How a Small Binder Meets a LysR-Type Substrate-Binding Domain

The target is a LysR substrate-binding domain-containing protein from Gordonibacter, and the chain used here may be only one domain of it. Proteins of the LysR family are typically bacterial transcription regulators, and this kind of domain senses small molecules. The partner is a minibinder of 76 residues.

Target sequence: MWRYPVSRAMPVAELERRLLDGTLDFAILPFRPEREGVRSVVVMREDLYASLPRAHPLAGRPSLTLAELDGETFLLYAGIGFWRGICERLMPRAHYVTQDDYLVFSQLARTSPLPSFVTGESELMRAGLDRVSVPLEDDDVHVTFYLAMRERPGSPLGELMDWLERRLGLSALP

Starting binder sequence: GPVRQQHPGYNHAVLSLAAALGLTADNPDAVVLSEPTVIIPSPDPDDDTELVVEAQLIRDDDGFKHVNLRVDRRRR

In silico complex, binder last:
């Protein structure tokens, strides 16, 4: 019998609430929980990058802020999720041409004169011979995901977390 | 909609956890993607027990990924 579900399809606030009230033993959260009796380990860092054509005036920069890109039109993959809201807040004058299908998006992005966004897991991150991925400086576009657990005396889950921390910790530091 | 509040970053984090547990996605279209077993010896050398961790990486109907665990302790 499966006893410990991890990362259900529910809002972050619900995951945290259930972790704290004991109805979940594990949650994946986009922040480090700061509560007594809750332990966490880093499982992944996800960073947003500006994907710029090489001809873009800012393509040679070692890093950028979103404010420096405000007012531009972006080719946007609709699946970037919560990043969209952050971009809209920090670039209130930006415009977006949105694609829902990732394969269509990636093909368009290869030859597009428009900036876009990628993360480290994106195919466009690695494949852009005519594009560069420029790091973004804004704190809001860097997310560290944590596996969080409520500690219980005598539980075998503490040993599991120790083991996971050693395996995940080699790749997980900011 | 409400299901879209789970972003691709959560799936990536789930996959990172899965990789630490030795999971491989041999058939990405399957509902159950893989089911590894991990053996963790006790850190106490005088303790001859071990944890047996069975992990299941699954994909639900909406495309979100989950890990389920079963953790038992047994003698070596």
């Amino acid at each position: 019998m499966w006893r410990y579900p991890v990362s259900r399809a529910m809002p972050v606030a619900e995951l945290e609430r259930r972790l704290l009230d004991g109805t979940l033993d594990f949650a994946i959260l986009p922040f480090r929980p700061e509560r007594e009796g809750v332990r966490s380990v880093v499982v992944m860092r996800e960073d947003l990058y500006a994907s710029l054509p090489r001809a873009h005036p800012l393509a040679g920069r070692p890093s950028l802020t979103l404010a420096e890109l405000d007012g531009e039109t972006f080719l946007l993959y609709a699946g970037i999720g919560f990043w969209r809201g952050i971009c809209e807040r920090l670039m209130p004058r930006a415009h977006y041409v949105t694609q829902d299908d990732y394969l269509v998006f990636s093909q368009l992005a290869r030859t597009s004169p428009l900036p876009s966004f990628v993360t480290g897991e994106s195919e466009l991150m690695r494949a852009g011979l005519d594009r560069v991925s420029v790091p973004l400086e804004d704190d809001d576009v860097h997310v560290t995901f944590y596996l969080a657990m409520r500690e219980r005396p005598g539980s075998p889950l503490g040993e599991l977390m120790d083991w996971l921390e050693r395996r995940l910790g080699l790749s997980a530091l900011p | 909609g409400p299901v879209r509040q789970q972003h691709p970053g959560y799936n990536h984090a789930v996959l990172s956890l899965a990789a630490a547990l030795g999971l491989t996605a041999d058939n990405p279209d399957a509902v159950v993607l893989s089911e590894p077993t991990v053996i963790i010896p006790s850190p106490d050398p005088d303790d001859d027990t071990e944890l047996v961790v069975e992990a299941q990486l699954i994909r639900d109907d909406d495309g979100f990924k989950h890990v389920n665990l079963r953790v038992d302790r047994r003698r070596r």

Where does the binder sit? Its first strand, its first helix and the face of its sheet all meet the target. On the target's side, the site includes the strand around Phe26 and Ile28, the strand around Met44 and Glu46, the helical stretch from Pro156 to Leu168, and the chain's opening residues, Met1 to Met10. Much of this surface is greasy, with charged residues such as Asp25, Glu46, Glu159 and Arg167 set among the nonpolar ones. Every structure and every binding outcome below is computed, not measured, so whether any of these designs binds is unknown. The starting design is the first parent sequence, and a variant takes over that role only when it is predicted to bind better.

Would you expect aspartate in place of Gln56 to loosen this binder's hold on the target?

Prediction: No, the hold is about the same, and the parent sequence stays as it is. Residue 56 lies in the binder's third strand, and neither glutamine nor aspartate makes a steady contact with the target there. Elsewhere, the binder's Arg70 trades the target's Trp2 for Arg3, and the binder's Gln6 loses a hydrogen bond to the backbone of Met10. The added charge has no partner, which may be why it matters so little.

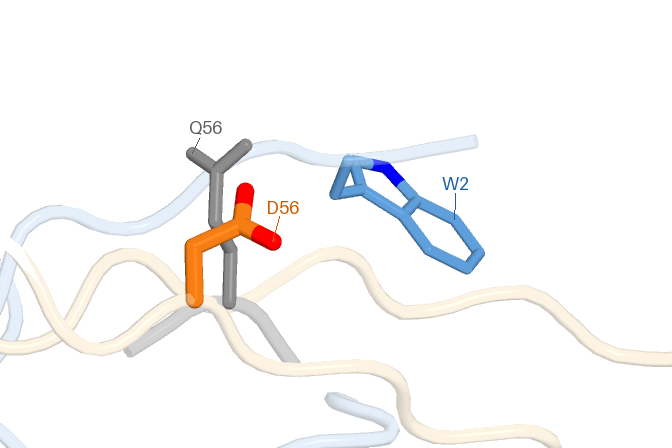
Aspartate (orange) in place of the binder's Gln56 (gray), with the target's Trp2 in blue. These views use one predicted model apiece and draw its polar contacts as dashes; a bond that most other predictions lack is treated as absent in the text.

Could you say whether leucine in place of Gln5 is a favourable change for binding the target?

Prediction: Yes, favourable, and Leu5 joins the parent sequence. In the binder's first strand, Gln5 only grazes the target's Pro11, while Leu5 rests against Phe26. A nonpolar side chain probably suits that aromatic neighbour better than a polar one. The whole pose shifts too, so the replacement may not act through this contact alone: the binder's Arg4 now bonds to the backbone of Gly22 and touches Thr23, while Gln6 and Ser16 each lose a hydrogen bond to the target's backbone.

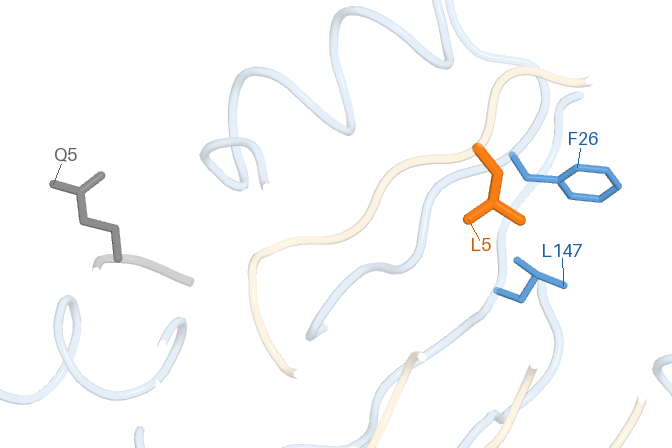
Leucine in place of the binder's Gln5, the old binder laid onto the new pose, with the target's Phe26 and Leu147.

Would aspartate in place of Tyr10 be a step backward for this binder?

Prediction: No, a step forward, and Asp10 is carried on. Tyr10 sits in the loop before the first helix, where it hydrogen-bonds to the target's Glu46 and touches Trp83 and Phe145. Asp10 keeps Phe145 and hydrogen-bonds to Trp83, but its negative charge lies close to that of Glu46, which should count against it. Meanwhile the binder's His12 packs against Glu46 and gains a hydrogen bond to Thr119, and Ser16 bonds to the backbone of Val43. These neighbouring gains may outweigh the crowded charges, though the contacts do not prove it.

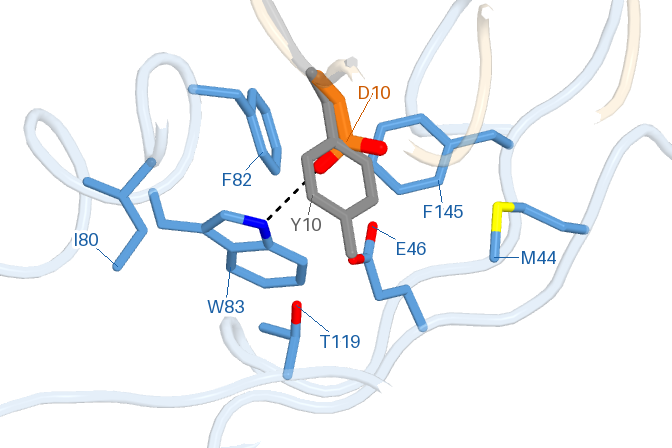
Aspartate in place of the binder's Tyr10, with target residues including Glu46, Trp83, Thr119 and Phe145.

Take three replacements at once: proline in place of Gln6, glutamate in place of Asp10 and leucine in place of Ala13. How well does this binder bind now?

Prediction: Probably far less well than before, so all three are dropped. The model gives no trustworthy placement for the variant, and its new contacts cannot be read. What is at stake is clearer. In the parent sequence, Gln6 pairs backbone to backbone with the target's Phe26 and Ile28, Asp10 bonds to Trp83, and Ala13 nestles against Met44 and Phe145. Proline is poorly suited to strand pairing, so it is a reasonable suspect, but nothing here separates the three.

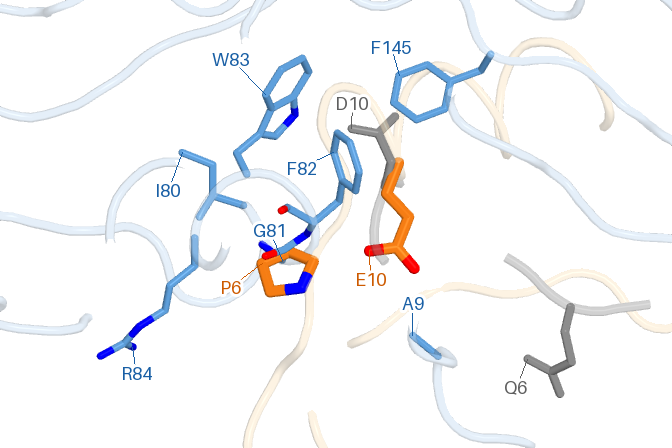
Proline in place of the binder's Gln6 and glutamate in place of Asp10, the variant laid onto the earlier design's pose, with target residues including Phe82, Trp83 and Phe145.

Would a variant with isoleucine in place of Pro8 bind the target less well than the parent sequence?

Prediction: Yes, less well, and Pro8 stays. This loop residue follows the binder's first strand and touches the target's Leu15, Ile28, Phe82 and Phe145. Isoleucine keeps three of those neighbours and exchanges Ile28 for Val12 and Pro30, so the local contacts hardly explain the loss. Farther away, the binder's Glu54 gives up a hydrogen bond to Trp2, and Phe64 leaves Ala9. Proline is the more rigid residue, and that stiffness may help the loop.

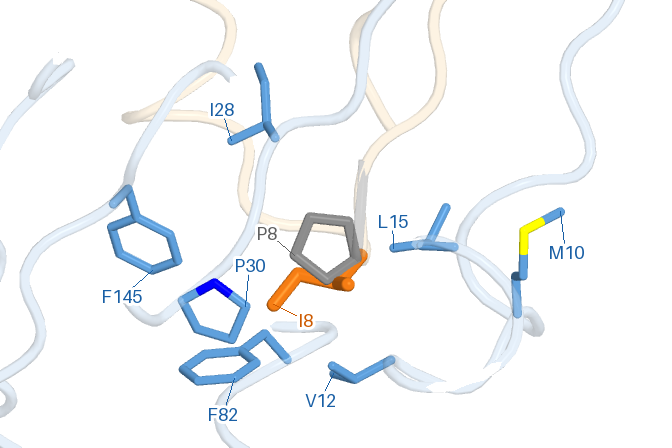
Isoleucine in place of the binder's Pro8, with target residues including Leu15, Ile28, Phe82 and Phe145.

Would you expect tyrosine in place of Ala20 to loosen this binder's hold on the target?

Prediction: Yes, it loosens it greatly, and Ala20 is kept. Near the end of the binder's first helix, Ala20 lies against the target's Leu168, and its backbone hydrogen-bonds to Arg167. Tyr20 has no steady contact at all, and the pose shifts. Distant contacts go as well, among them the salt bridge between the binder's Asp62 and the target's Arg8. Tyrosine is much larger than alanine, and the likeliest reading is that this close-fitting spot has no room for it.

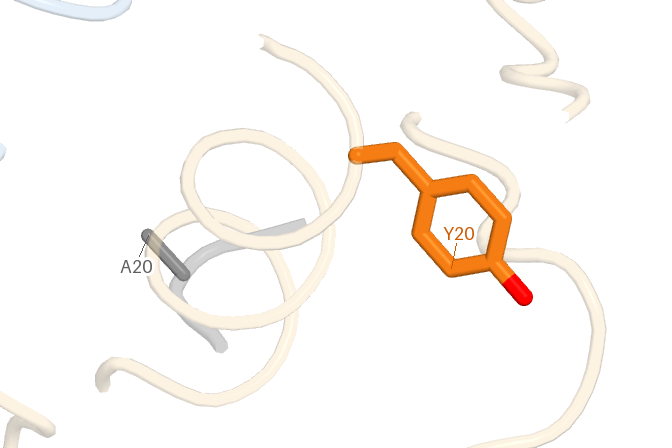
Tyrosine in place of the binder's Ala20, the old binder laid onto the new pose, with no target residue close enough to be drawn.

And is glutamine in place of Asp62 a favourable change for binding the target?

Prediction: Neutral, neither favourable nor harmful, so the parent sequence keeps its aspartate. Asp62 sits in the loop before the fourth strand and forms a salt bridge with the target's Arg8. Glutamine carries no charge, so the salt bridge goes and only a glancing touch remains. The binder's Glu54 also loses its hydrogen bond to Trp2, while Val53 gains contact with Leu160. The salt bridge seems to add little to the predicted binding.

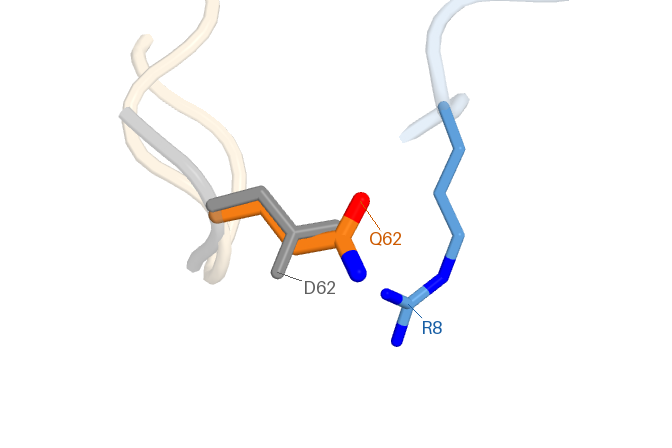
Glutamine in place of the binder's Asp62, with the target's Arg8.

Now another set of three: arginine in place of Ser16, phenylalanine in place of Leu21 and alanine in place of Pro36. Would this be a step backward?

Prediction: No, a step forward, and all three enter the parent sequence. On the first helix, Ser16 makes one hydrogen bond, to the backbone of the target's Val43. Arg16 gives that up but lies along Val43, Met44 and Leu168 and bonds to the backbone of Leu168. Phe21 keeps Leu164 and adds Leu160 and Trp163. Residue 36, in the second strand, has no steady contact before or after. The longer, larger side chains on the helix probably cover more of the target, but this variant alone cannot divide the credit.

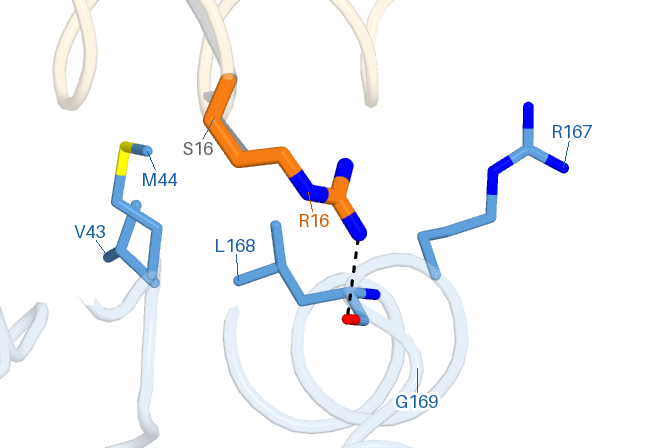
Arginine in place of the binder's Ser16, with target residues including Val43, Met44 and Leu168.

After glutamate replaces Gln56, how well does this binder bind?

Prediction: Probably about as well as before, and glutamine remains. In the current parent sequence Gln56 does lie against the target's Trp2, and Glu56 loses that contact. The binder's Glu54 also leaves Trp2, Val32 leaves Met1, and Asn68 leaves Tyr4. It seems that these contacts at the edge of the interface carry little weight, since losing several together changes so little.

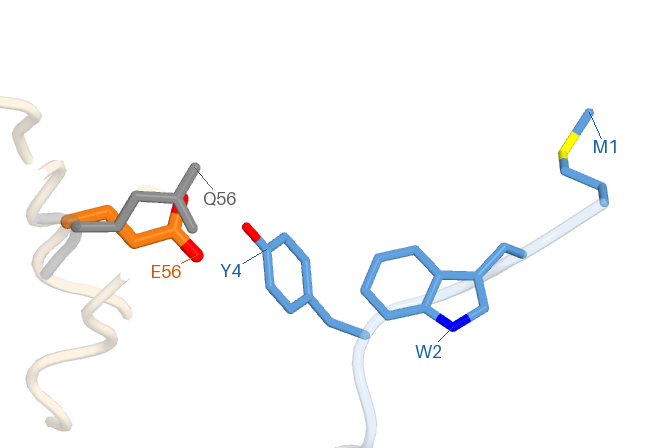
Glutamate in place of the binder's Gln56, with the target's Met1, Trp2 and Tyr4.

Would a variant with glutamine in place of Leu5 bind the target less well than the parent sequence?

Prediction: Yes, less well, so Leu5 stays. This undoes the earlier replacement in a binder that has since changed at other positions. Leu5 rests on the target's Phe26, and Gln5 finds no steady contact. The pose shifts again, and the binder's Arg4 loses its bond to the backbone of Gly22 and its contact with Thr23. The polar side chain again looks like a poor match for Phe26.

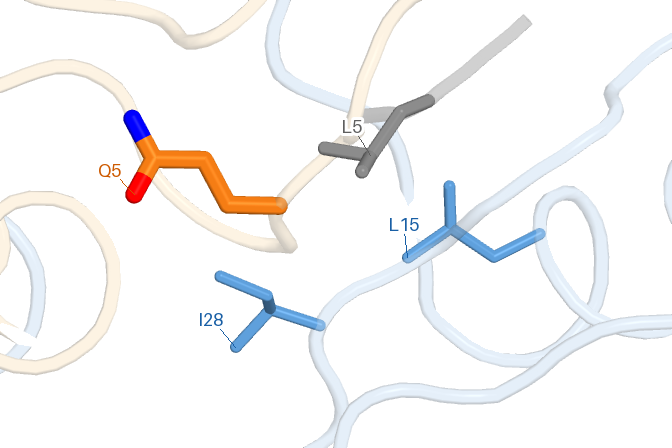
Glutamine in place of the binder's Leu5, the old binder laid onto the new pose, with the target's Leu15 and Ile28.

Would you expect valine in place of Arg16 to loosen the hold?

Prediction: Yes, and by a large margin, so Arg16 is kept. Valine still touches the target's Val43 and Met44, but it loses Leu168 and the hydrogen bond to that residue's backbone. Around it, the binder's Gly9 stops pairing with Phe82, and His12 loses its bond to Thr119. Valine is shorter and has no polar group on its side chain, which plausibly accounts for the missing Leu168 contacts.

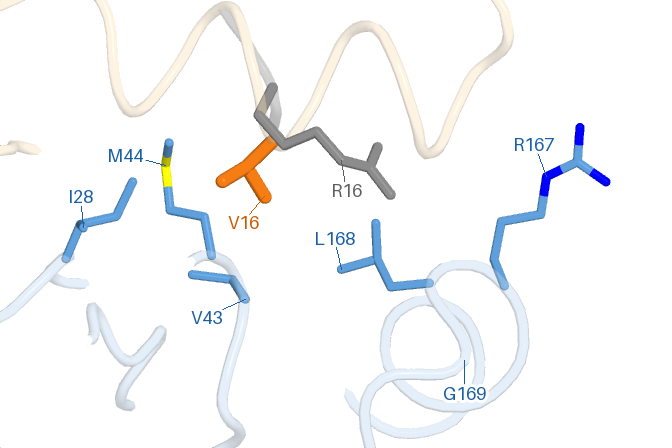
Valine in place of the binder's Arg16, with target residues including Val43, Met44 and Leu168.

What about leucine in place of Phe21: is it a favourable change for binding the target?

Prediction: Neutral again, and the parent sequence keeps phenylalanine. Phe21 touches the target's Leu160, Trp163 and Leu164, and Leu21 keeps only Leu164. In partial exchange, the binder's Val3 meets Leu157, Ala20 meets Leu168, and Arg4 no longer sits near the like-charged Arg152. Both side chains are nonpolar, and either seems to satisfy this greasy patch. Phenylalanine is therefore unlikely to account for much of the gain made when it arrived with Arg16 and Ala36.

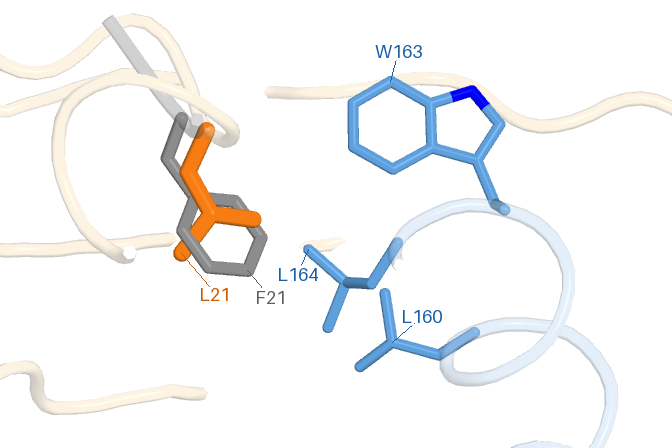
Leucine in place of the binder's Phe21, with the target's Leu160, Trp163 and Leu164.

Consider tyrosine in place of Leu5, glycine in place of Ala13 and tyrosine in place of Arg70, all together. Would that be a step backward for this binder?

Prediction: Yes, binding worsens badly, and none of the three is kept. Tyr5 actually touches more of the target, reaching Phe26, Ile28 and Leu147. Gly13 only skims a surface where Ala13 packs against Met44 and Phe145, and Tyr70 loses Trp2. The binder's Asp10 also loses its bond to Trp83, and Leu17 leaves Leu147. Glycine has no side chain to fill the space, which may contribute, but the share of each replacement is unknown.

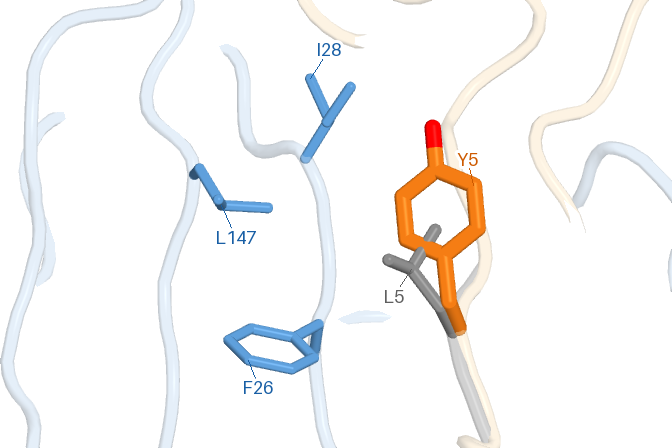
Tyrosine in place of the binder's Leu5, with the target's Phe26, Ile28 and Leu147.

After aspartate replaces Asn11, how well does this binder bind?

Prediction: Probably about as well as before, and Asn11 stays. At the start of the first helix, asparagine merely brushes the target's Gly79, and aspartate has no steady contact. The binder's His7 gains Ala9 and Pro8 gains Phe145, while Val32 loses Met1. With so little contact to begin with, the new charge probably has little to disturb.

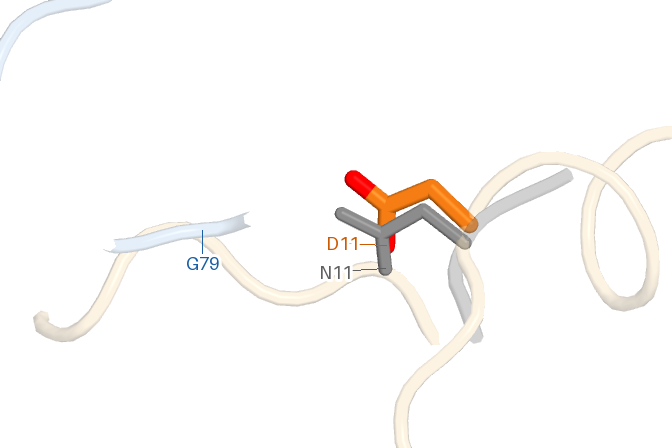
Aspartate in place of the binder's Asn11, with the target's Gly79.

Would a variant with glutamine in place of Arg70 bind the target less well than the parent sequence?

Prediction: No, about as well, and arginine remains. Residue 70 is in the fourth strand, and both side chains lie against the target's Trp2. Nearby, the binder's Asp60 gains Ser7 and Val32 loses Met1. The positive charge appears unnecessary here, since the uncharged side chain keeps the same contact.

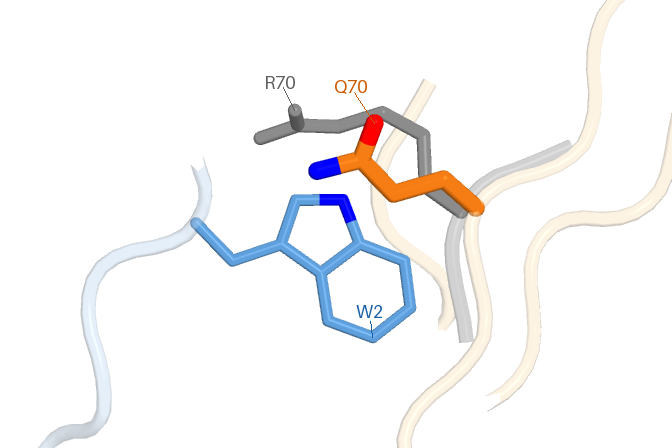
Glutamine in place of the binder's Arg70, with the target's Trp2.

Would you expect tyrosine in place of His66 to loosen this binder's hold on the target?

Prediction: No, the hold is essentially unchanged, and His66 stays. Histidine, also in the fourth strand, has no steady contact in the parent sequence, while Tyr66 reaches the target's Pro5 and Ser7. The binder's Val32 moves from Met1 to Tyr4, and Asn68 leaves Tyr4. The larger side chain finds new neighbours, yet no gain is predicted, and the contacts do not say why.

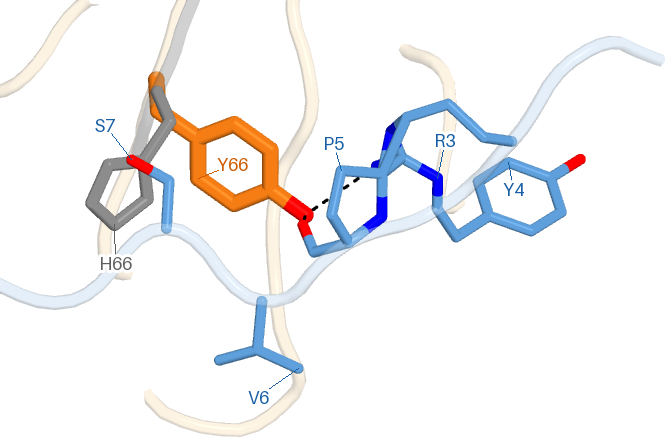
Tyrosine in place of the binder's His66, with target residues including Tyr4, Pro5 and Ser7.

Is phenylalanine in place of Arg4 a favourable change for binding the target?

Prediction: No, unfavourable, and Arg4 is kept. This residue, just ahead of the first strand, forms a salt bridge with the target's Asp25 and bonds to the backbone of Gly22. Phe4 gives up both and packs against Ser7, Met10 and Leu24 instead. The pose shifts, the backbone pairing moves from Asp25 and Phe26 to Phe26 and Ile28, and Leu5 leaves Phe26. Phenylalanine has no charge to offer Asp25, which probably explains part of the loss.

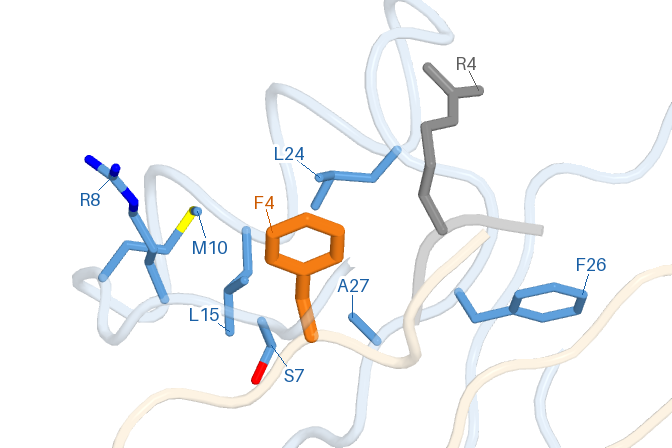
Phenylalanine in place of the binder's Arg4, the old binder laid onto the new pose, with target residues including Ser7, Met10, Leu24 and Phe26.

So which design stands best at the end? It is the parent sequence carrying Leu5, Asp10, Arg16, Phe21 and Ala36, and it is predicted to bind far better than the starting design.

Final binder sequence: GPVRLQHPGDNHAVLRLAAAFGLTADNPDAVVLSEATVIIPSPDPDDDTELVVEAQLIRDDDGFKHVNLRVDRRRR

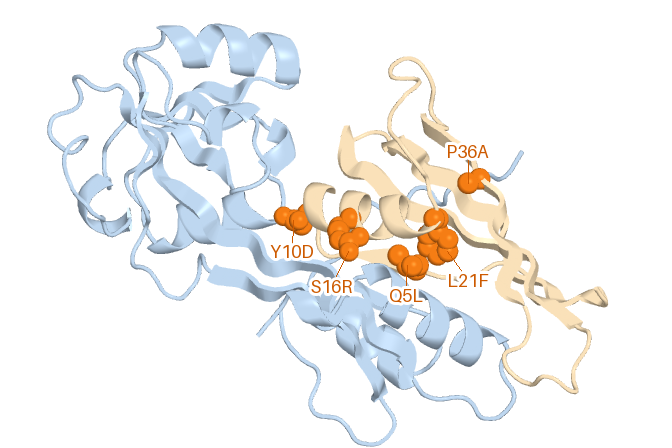
The whole final complex, with the target in pale blue, the binder in pale orange and the side chains that differ from the start as orange spheres.

What, then, does this target want from a binder? Along the first strand, the predictions favor a nonpolar residue at position 5, where leucine beats glutamine in both directions against Phe26. They favor a positive charge at position 4, beside Asp25, and proline rather than isoleucine at position 8. At position 10 aspartate is preferred to tyrosine, even with Glu46 close by.

On the first helix, position 16 favors a long side chain that can lie on nonpolar neighbours and still make a polar bond. Arginine does this and valine falls far short, while serine was replaced only alongside other changes. Position 20 needs a small residue, and tyrosine there is costly. Position 21 accepts leucine or phenylalanine.

Some questions stay open. Proline at 6, glutamate at 10, leucine or glycine at 13 and tyrosine at 5 or 70 appear only in combinations that fare badly, so caution is fair but blame is not. Alanine at 36 is never tested alone.

Positions 11, 56, 62, 66 and 70 tolerate the single replacements tried, so they look like poor places to seek large gains. The things to avoid are a polar residue against Phe26, the loss of the charge facing Asp25, a short nonpolar residue at 16 and bulk at 20. A longer list of contacts is not, by itself, a sign of better predicted binding.